Mutating a minibinder against SdhE

The target is the FAD assembly factor SdhE from Gammaproteobacteria.

Target sequence: MEKSLLVKQLNFKARRGMKETSRIVRNLLDQIEDMSDEDLLELKKFIDLDDQKMFDYIFKHREIFFKDFSKLKKYFII

Starting binder sequence: SDRLTELMERLERELLRRGISEEIVKAIMVEAYMAKNEEELEENIRDAEEMIRGAEGVSEENKREAIRKAREIFREIFEEKRREREELRRQ

Predicted starting complex, target first:
Amino acid sequence: MEKSLLVKQLNFKARRGMKETSRIVRNLLDQIEDMSDEDLLELKKFIDLDDQKMFDYIFKHREIFFKDFSKLKKYFII
Amino acid sequence: SDRLTELMERLERELLRRGISEEIVKAIMVEAYMAKNEEELEENIRDAEEMIRGAEGVSEENKREAIRKAREIFREIFEEKRREREELRRQ
């Protein structure tokens, strides 16, 4: 999938029913120009999570999250 | 890492203990997590205070204590994230 099309698809998926996860996804998408193709593939997997699972990864199971999505760690810390 | 999770769980616990609804607590946890610099920290603290002041069914005493605890824990979370950034730079 071409990078520009993937970026448009991901921006559309930032619109979520949960405000908290929408903010999290928007924060990552604001950094998208820094992301490699490998980062973008992991980002897609992350954004495809349902809202409650995404929230729990970030706030309750943070170490597991960084193991499962290791390429995204730097975008959450900096 | 483990420390940040402990701080987030402490924030959640202290707010729930004082009667703040789960929905408001989740919003406050995101405010605590998302602050990237001193200006955002102060802004996000003020937003959390406003949410607590507006909470339904919470006594004024519990609101005051929730605000006091939230301010304390927000700063601890901010400092822990700073420490993690410094640690990441060394790698």

Every structure and outcome here is a computer prediction, with nothing measured in a laboratory.

The first trial applies Y33Q to the starting design, which serves as the template until a variant improves on it. The mutation leaves a far weaker binder, by prediction. Tyr33, in the binder's second helix, rests against the target's Ile58, Phe59 and Phe76. With glutamine there, the binder cannot be placed reliably on the target, which suggests that this hydrophobic patch needs the large ring.

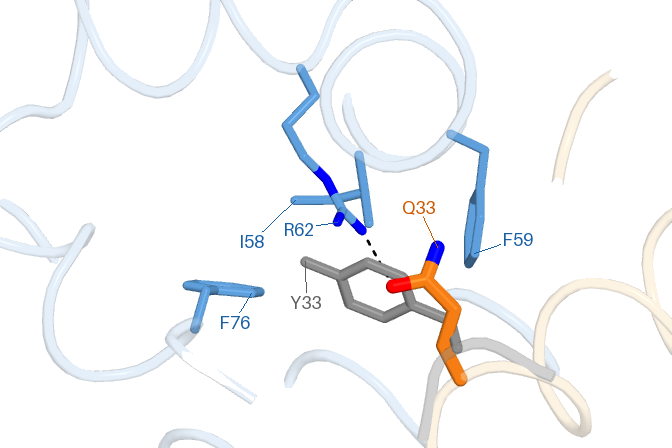
Y33Q is drawn with the old side chain in gray, the new one in orange, and target Ile58, Phe59, Arg62 and Phe76 in blue. The close-ups each come from a single predicted structure, whose polar contacts are dashed; a bond that most other predictions lack is treated as absent in the text.

The Y33S variant is expected to lose a great deal of affinity. Again no trustworthy binding arrangement emerges, so there are no new contacts to read. Serine has a hydroxyl, as tyrosine does, but little bulk. Taken with glutamine, it implies that a polar group cannot stand in for aromatic packing here.

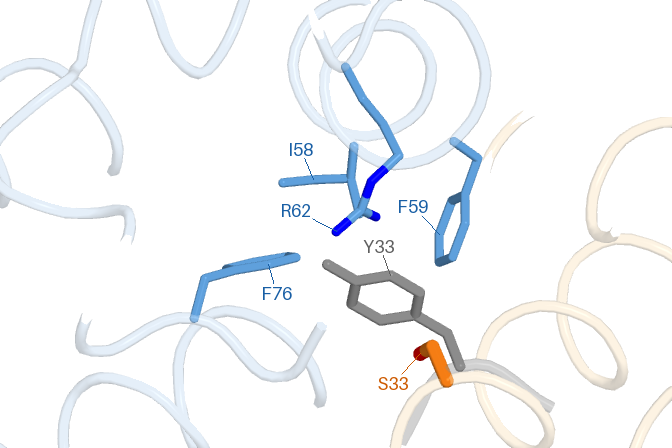
Y33S is shown with target Ile58, Phe59, Arg62 and Phe76.

Set the S1R variant against the template, and the two are predicted to bind about equally. At the tip of the binder chain, serine and arginine both only graze target Glu63. The neighbouring binder Asp2 gains packing and a backbone hydrogen bond with Glu63, to no evident benefit. The template keeps its serine.

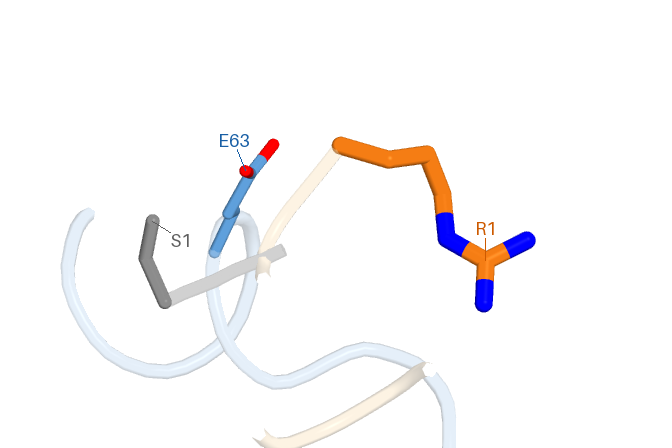
S1R is shown near target Glu63, with the old binder superimposed on the new pose.

With A27G, predicted binding goes up. Ala27, in the binder's second helix, hardly reaches target Glu20, whereas glycine makes a backbone hydrogen bond to it. Glycine usually costs a helix some stability, but removing the methyl group may let the main chain approach the target more closely. This variant becomes the template.

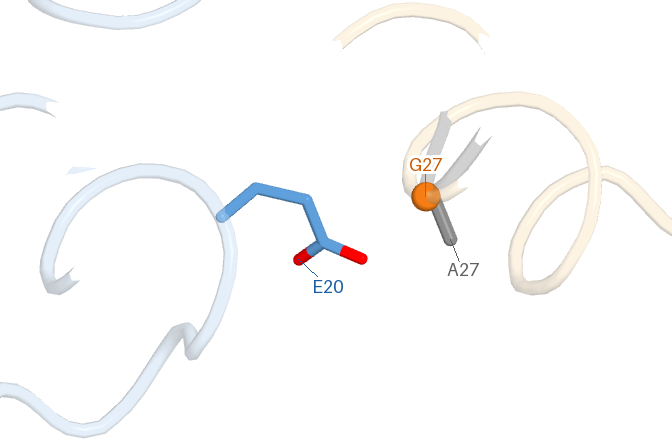
A27G is shown beside target Glu20.

K26E makes for a weaker binder in the prediction. The binder's Lys26 lies along target Met18, Glu20 and Phe55 and hydrogen bonds to Gln52. Glutamate still touches Glu20 and Phe55 but loses the other contacts. It also brings a negative charge near Glu20, which may add to the cost.

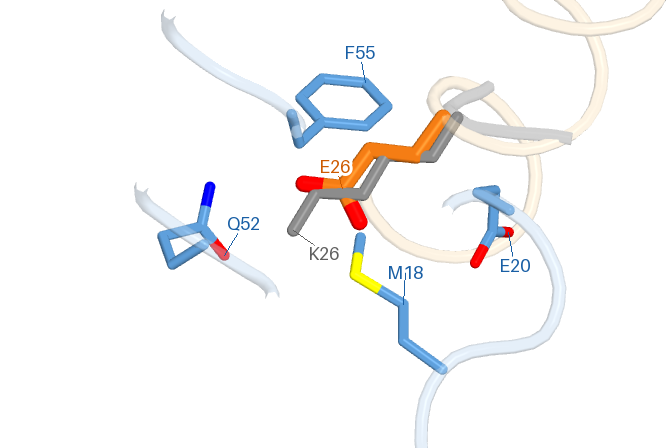
K26E is shown with target Met18, Glu20, Gln52 and Phe55.

The E84L variant is predicted to lose affinity. Glu84, in the binder's fourth helix, forms a salt bridge with target Arg62. Leucine cannot pair with that charge and settles against target Ile78 instead. The hydrophobic contact is apparently worth less than the salt bridge it replaces.

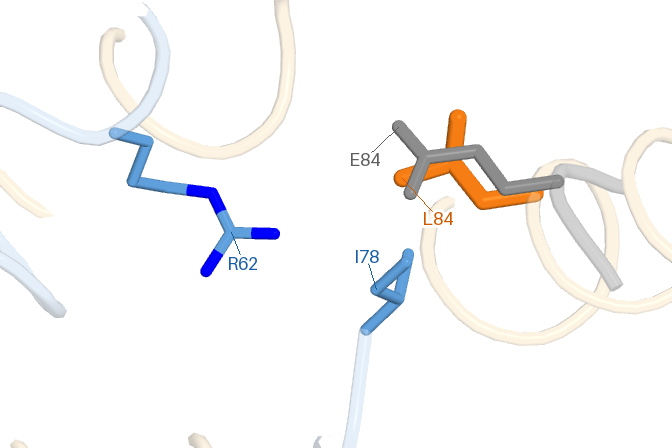
E84L is shown with target Arg62 and Ile78.

Compared with the template, the D2E variant is modelled as binding more weakly. The binder's Asp2 sits against target Glu63 despite their shared negative charge. Glutamate keeps the like charges close but no longer makes that packing contact, so it may retain the repulsion while giving up what offsets it.

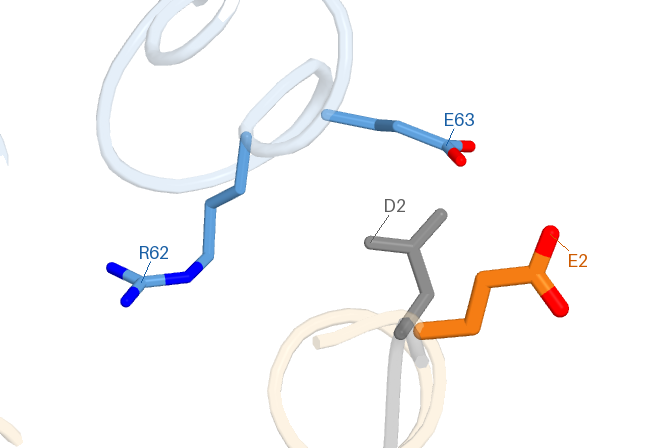
D2E is shown with target Arg62 and Glu63.

For L88F, computed binding rises. The binder's Leu88 touches target Lys74 and Ile77 in the starting design, but has no consistent contact in the current template. Phenylalanine reaches Lys74, Ile77 and Ile78, and its broad ring plausibly covers their nonpolar surfaces better. The template is now A27G+L88F.

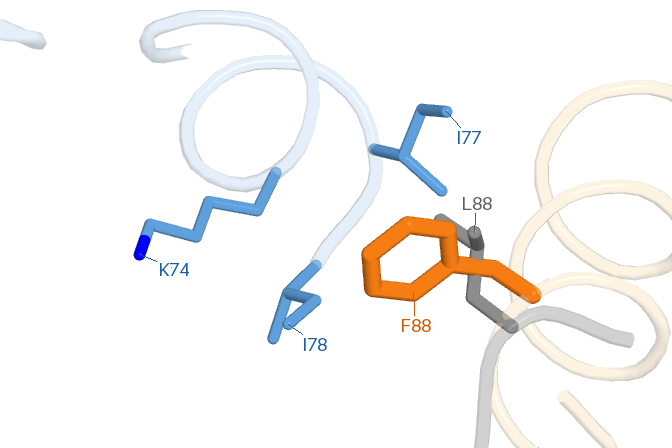
L88F is shown with target Lys74, Ile77 and Ile78.

The binder carrying E31P is predicted to fall far short of the template. Its Glu31 forms a salt bridge with target Arg23, which proline only brushes. Proline also lacks the backbone amide hydrogen that a helix relies on, so it may distort the second helix. A new hydrogen bond from binder Tyr33 to target Arg62 does not make up the difference.

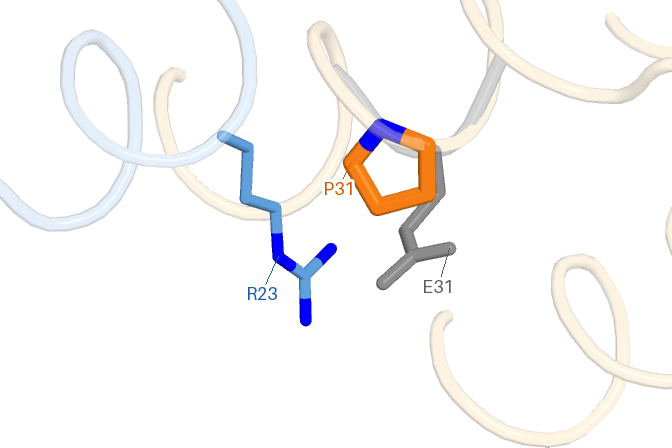
E31P is shown beside target Arg23.

E84I leaves the binder with far lower predicted affinity. Isoleucine trades the salt bridge with target Arg62 for contact with Ile77. Binder Tyr33 and Lys81 gain hydrogen bonds to the target backbone at Phe76 and Ile78, respectively. Meanwhile, binder Asp2, Thr5 and Tyr33 draw away from target Glu63, Lys60 and Ile58, respectively. Such scattered changes suggest that the binder shifts in its seat.

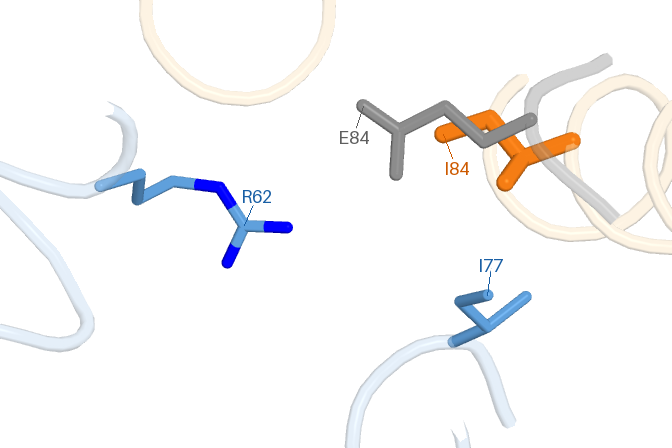
E84I is shown with target Arg62 and Ile77.

The K26M variant is expected to give up affinity. Methionine preserves the lysine's packing against target Met18, Glu20 and Phe55, but not its hydrogen bond to Gln52. Both methionine and glutamate lose that bond and the positive charge, so the lysine's amino tip probably matters in its own right.

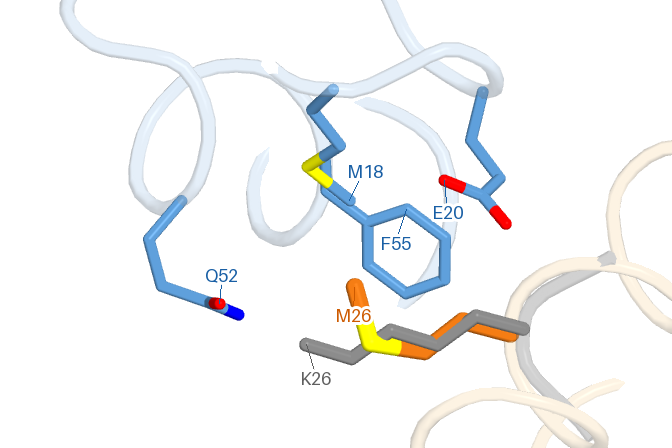
K26M is shown with target Met18, Glu20, Gln52 and Phe55.

Between the G27N variant and the template, the variant is the weaker predicted binder. The new asparagine leans on target Glu20, but the backbone hydrogen bond disappears. Alanine also lacks this bond, supporting the idea that even a small side chain holds the binder's helix too far off.

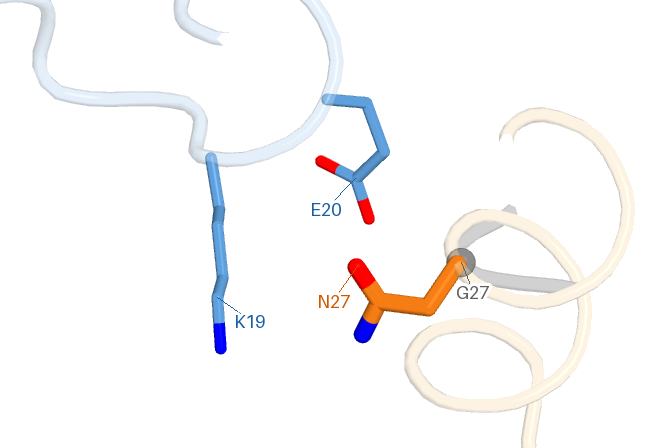
G27N is shown with target Lys19 and Glu20.

With E31Q, modelled binding goes down. Glutamine has nearly the shape of glutamate and still hydrogen bonds to target Arg23, but being neutral it cannot form a salt bridge. This is a cleaner test than proline, and it points to the negative charge itself as useful.

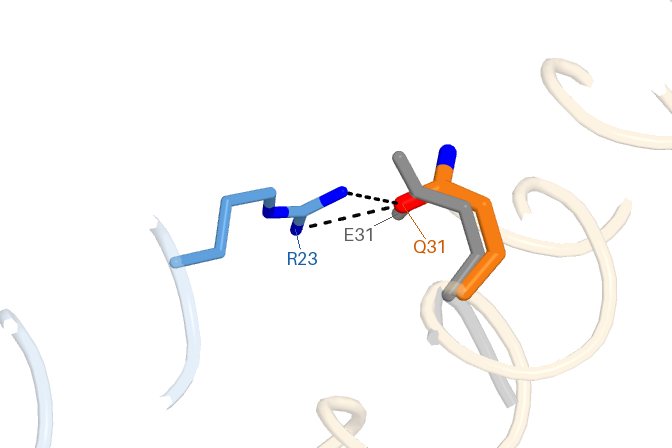
E31Q is shown beside target Arg23.

The binder carrying T5A underperforms the template in predicted binding. Threonine, in the binder's first helix, touches target Lys60, and so does alanine. The smaller side chain may fit less snugly, but the contacts alone do not explain the loss.

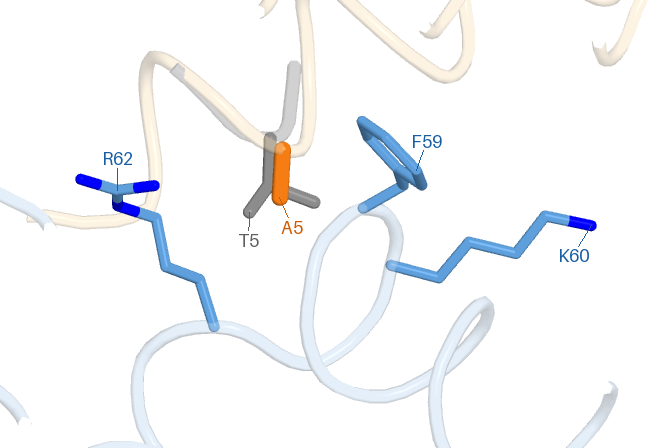
T5A is shown with target Phe59, Lys60 and Arg62.

E84V yields a far weaker binder, as computed. Valine loses the salt bridge to target Arg62 and scarcely reaches Ile77. Binder Tyr33 gains a hydrogen bond to the backbone of target Phe76, while binder Phe88 and Asp2 move off target Ile78 and Glu63, respectively. Leucine, isoleucine and valine all sacrifice the same charge pair. The latter two may suffer more because branching near the backbone suits helices poorly, although leucine is tested on an earlier template.

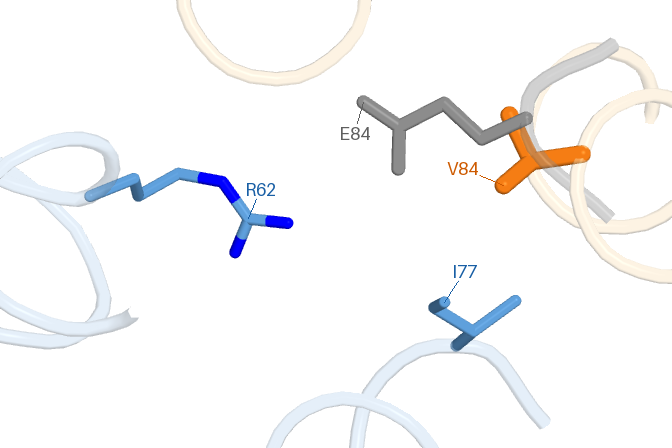
E84V is shown with target Arg62 and Ile77.

The V30W variant is predicted to lose affinity. The binder's Val30 fits against target Glu20, Arg23 and Phe59. Tryptophan drops Arg23 and adds Thr21, Ile24, Phe55 and Ile58, and binder Tyr33 also reaches target Ile24. However, binder Lys26 leaves target Glu20, and binder Asp2 parts from target Glu63, losing a backbone hydrogen bond. The bulky ring may be prying its neighbours loose, a reminder that touching more residues need not mean a better fit.

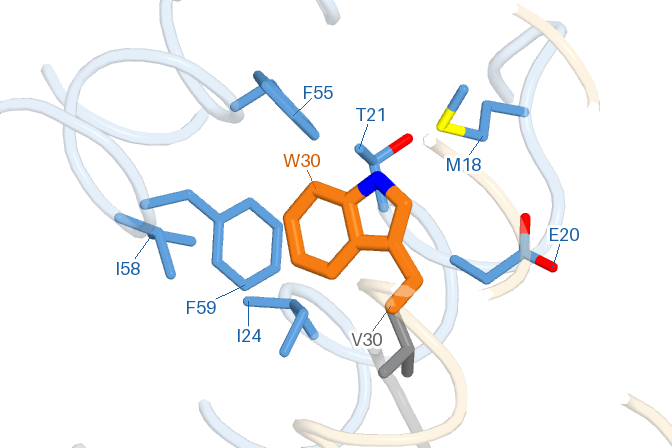
V30W is shown with target Met18, Glu20, Thr21, Ile24, Phe55, Ile58 and Phe59.

Next to the template, the M29Y variant is expected to bind less tightly. Like the binder's Met29, tyrosine lies against target Phe55 and Phe59. It also extends to target Lys60, which loses its contact with binder Thr5. The rigid ring may crowd a space that flexible methionine fills comfortably.

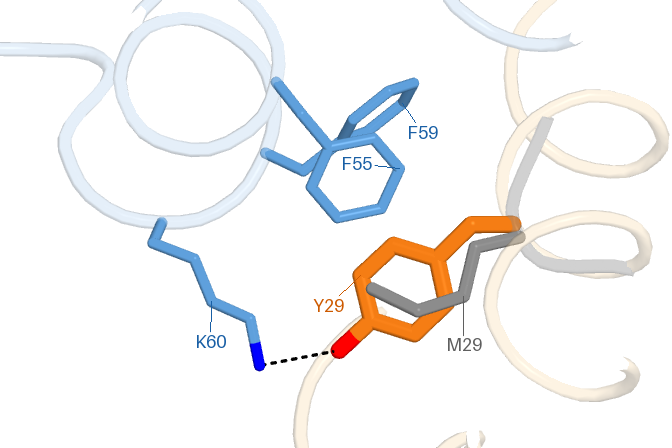
M29Y is shown with target Phe55, Phe59 and Lys60.

For E31R, predicted binding drops sharply. The salt bridge with target Arg23 gives way to positive charges facing each other, and binder Phe88 slips off target Ile78. Glutamate does best here, neutral glutamine worse and arginine far worse, just the order that charge attraction and repulsion would suggest.

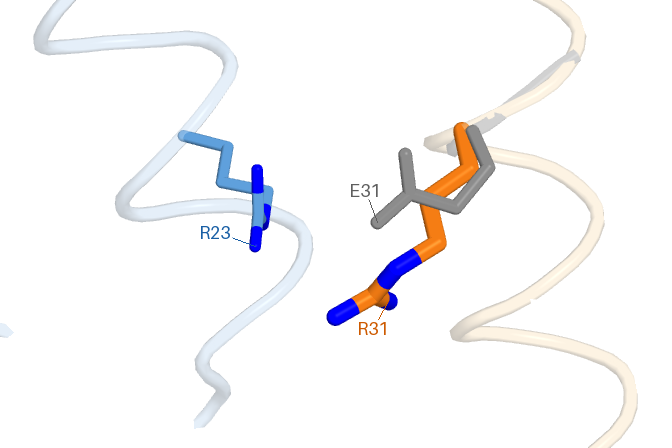
E31R is shown beside target Arg23.

The binder carrying M8Y is predicted to outperform the template by a wide margin. From the binder's first helix, methionine and tyrosine both press on target Phe59. Elsewhere, binder Glu84 gains contact with target Ile77, and binder Phe88 loses target Ile78. Ring-against-ring packing may suit Phe59 from this position, though the contacts do not account for so large a gain. The mutation is kept.

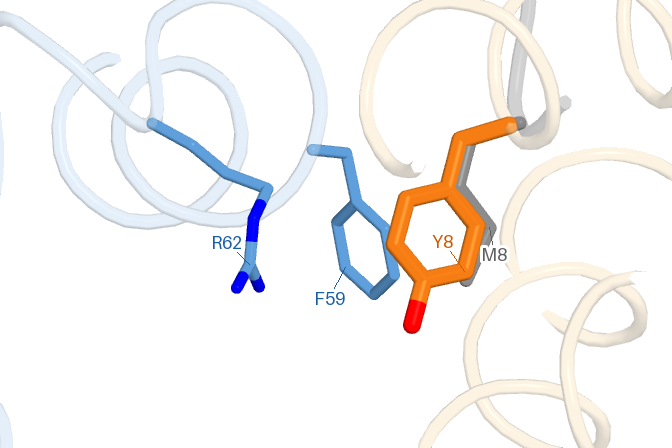
M8Y is shown with target Phe59 and Arg62.

The best design overall is M8Y+A27G+L88F. It is predicted to bind far better than the starting design, and its interface is modelled with confidence.

Final binder sequence: SDRLTELYERLERELLRRGISEEIVKGIMVEAYMAKNEEELEENIRDAEEMIRGAEGVSEENKREAIRKAREIFREIFEEKRREREEFRRQ

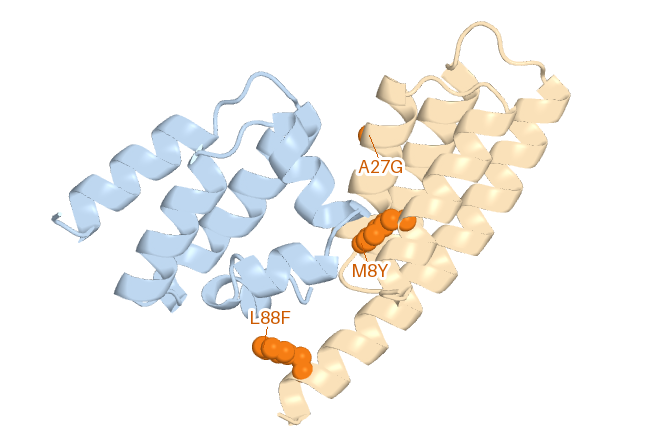
The whole final complex is shown with the target in pale blue, the binder in pale orange and the M8Y+A27G+L88F positions as orange spheres.

Against SdhE, the predictions favor a binder that covers the hydrophobic surface around target Phe55, Ile58, Phe59 and Phe76. The binder's Tyr33 appears central to this, helped by an aromatic Tyr8, a flexible Met29 and a compact Val30. Another binder ring, Phe88, suits the patch at target Lys73, Lys74 and Ile77. At binder position 27 the preference is for glycine, whose backbone bonds to target Glu20.

Around that core, the predictions favor matched polar partners: binder Glu31 for target Arg23, binder Glu84 for target Arg62, and binder Lys26 for target Gln52. They also prefer the binder's Asp2 and Thr5 to the replacements tried. On the binder, they weigh against swapping Tyr33 for a smaller polar residue, removing the charges at positions 26, 31 and 84, reversing those at 26 and 31, putting proline at 31, and adding bulk at 27, 29 or 30.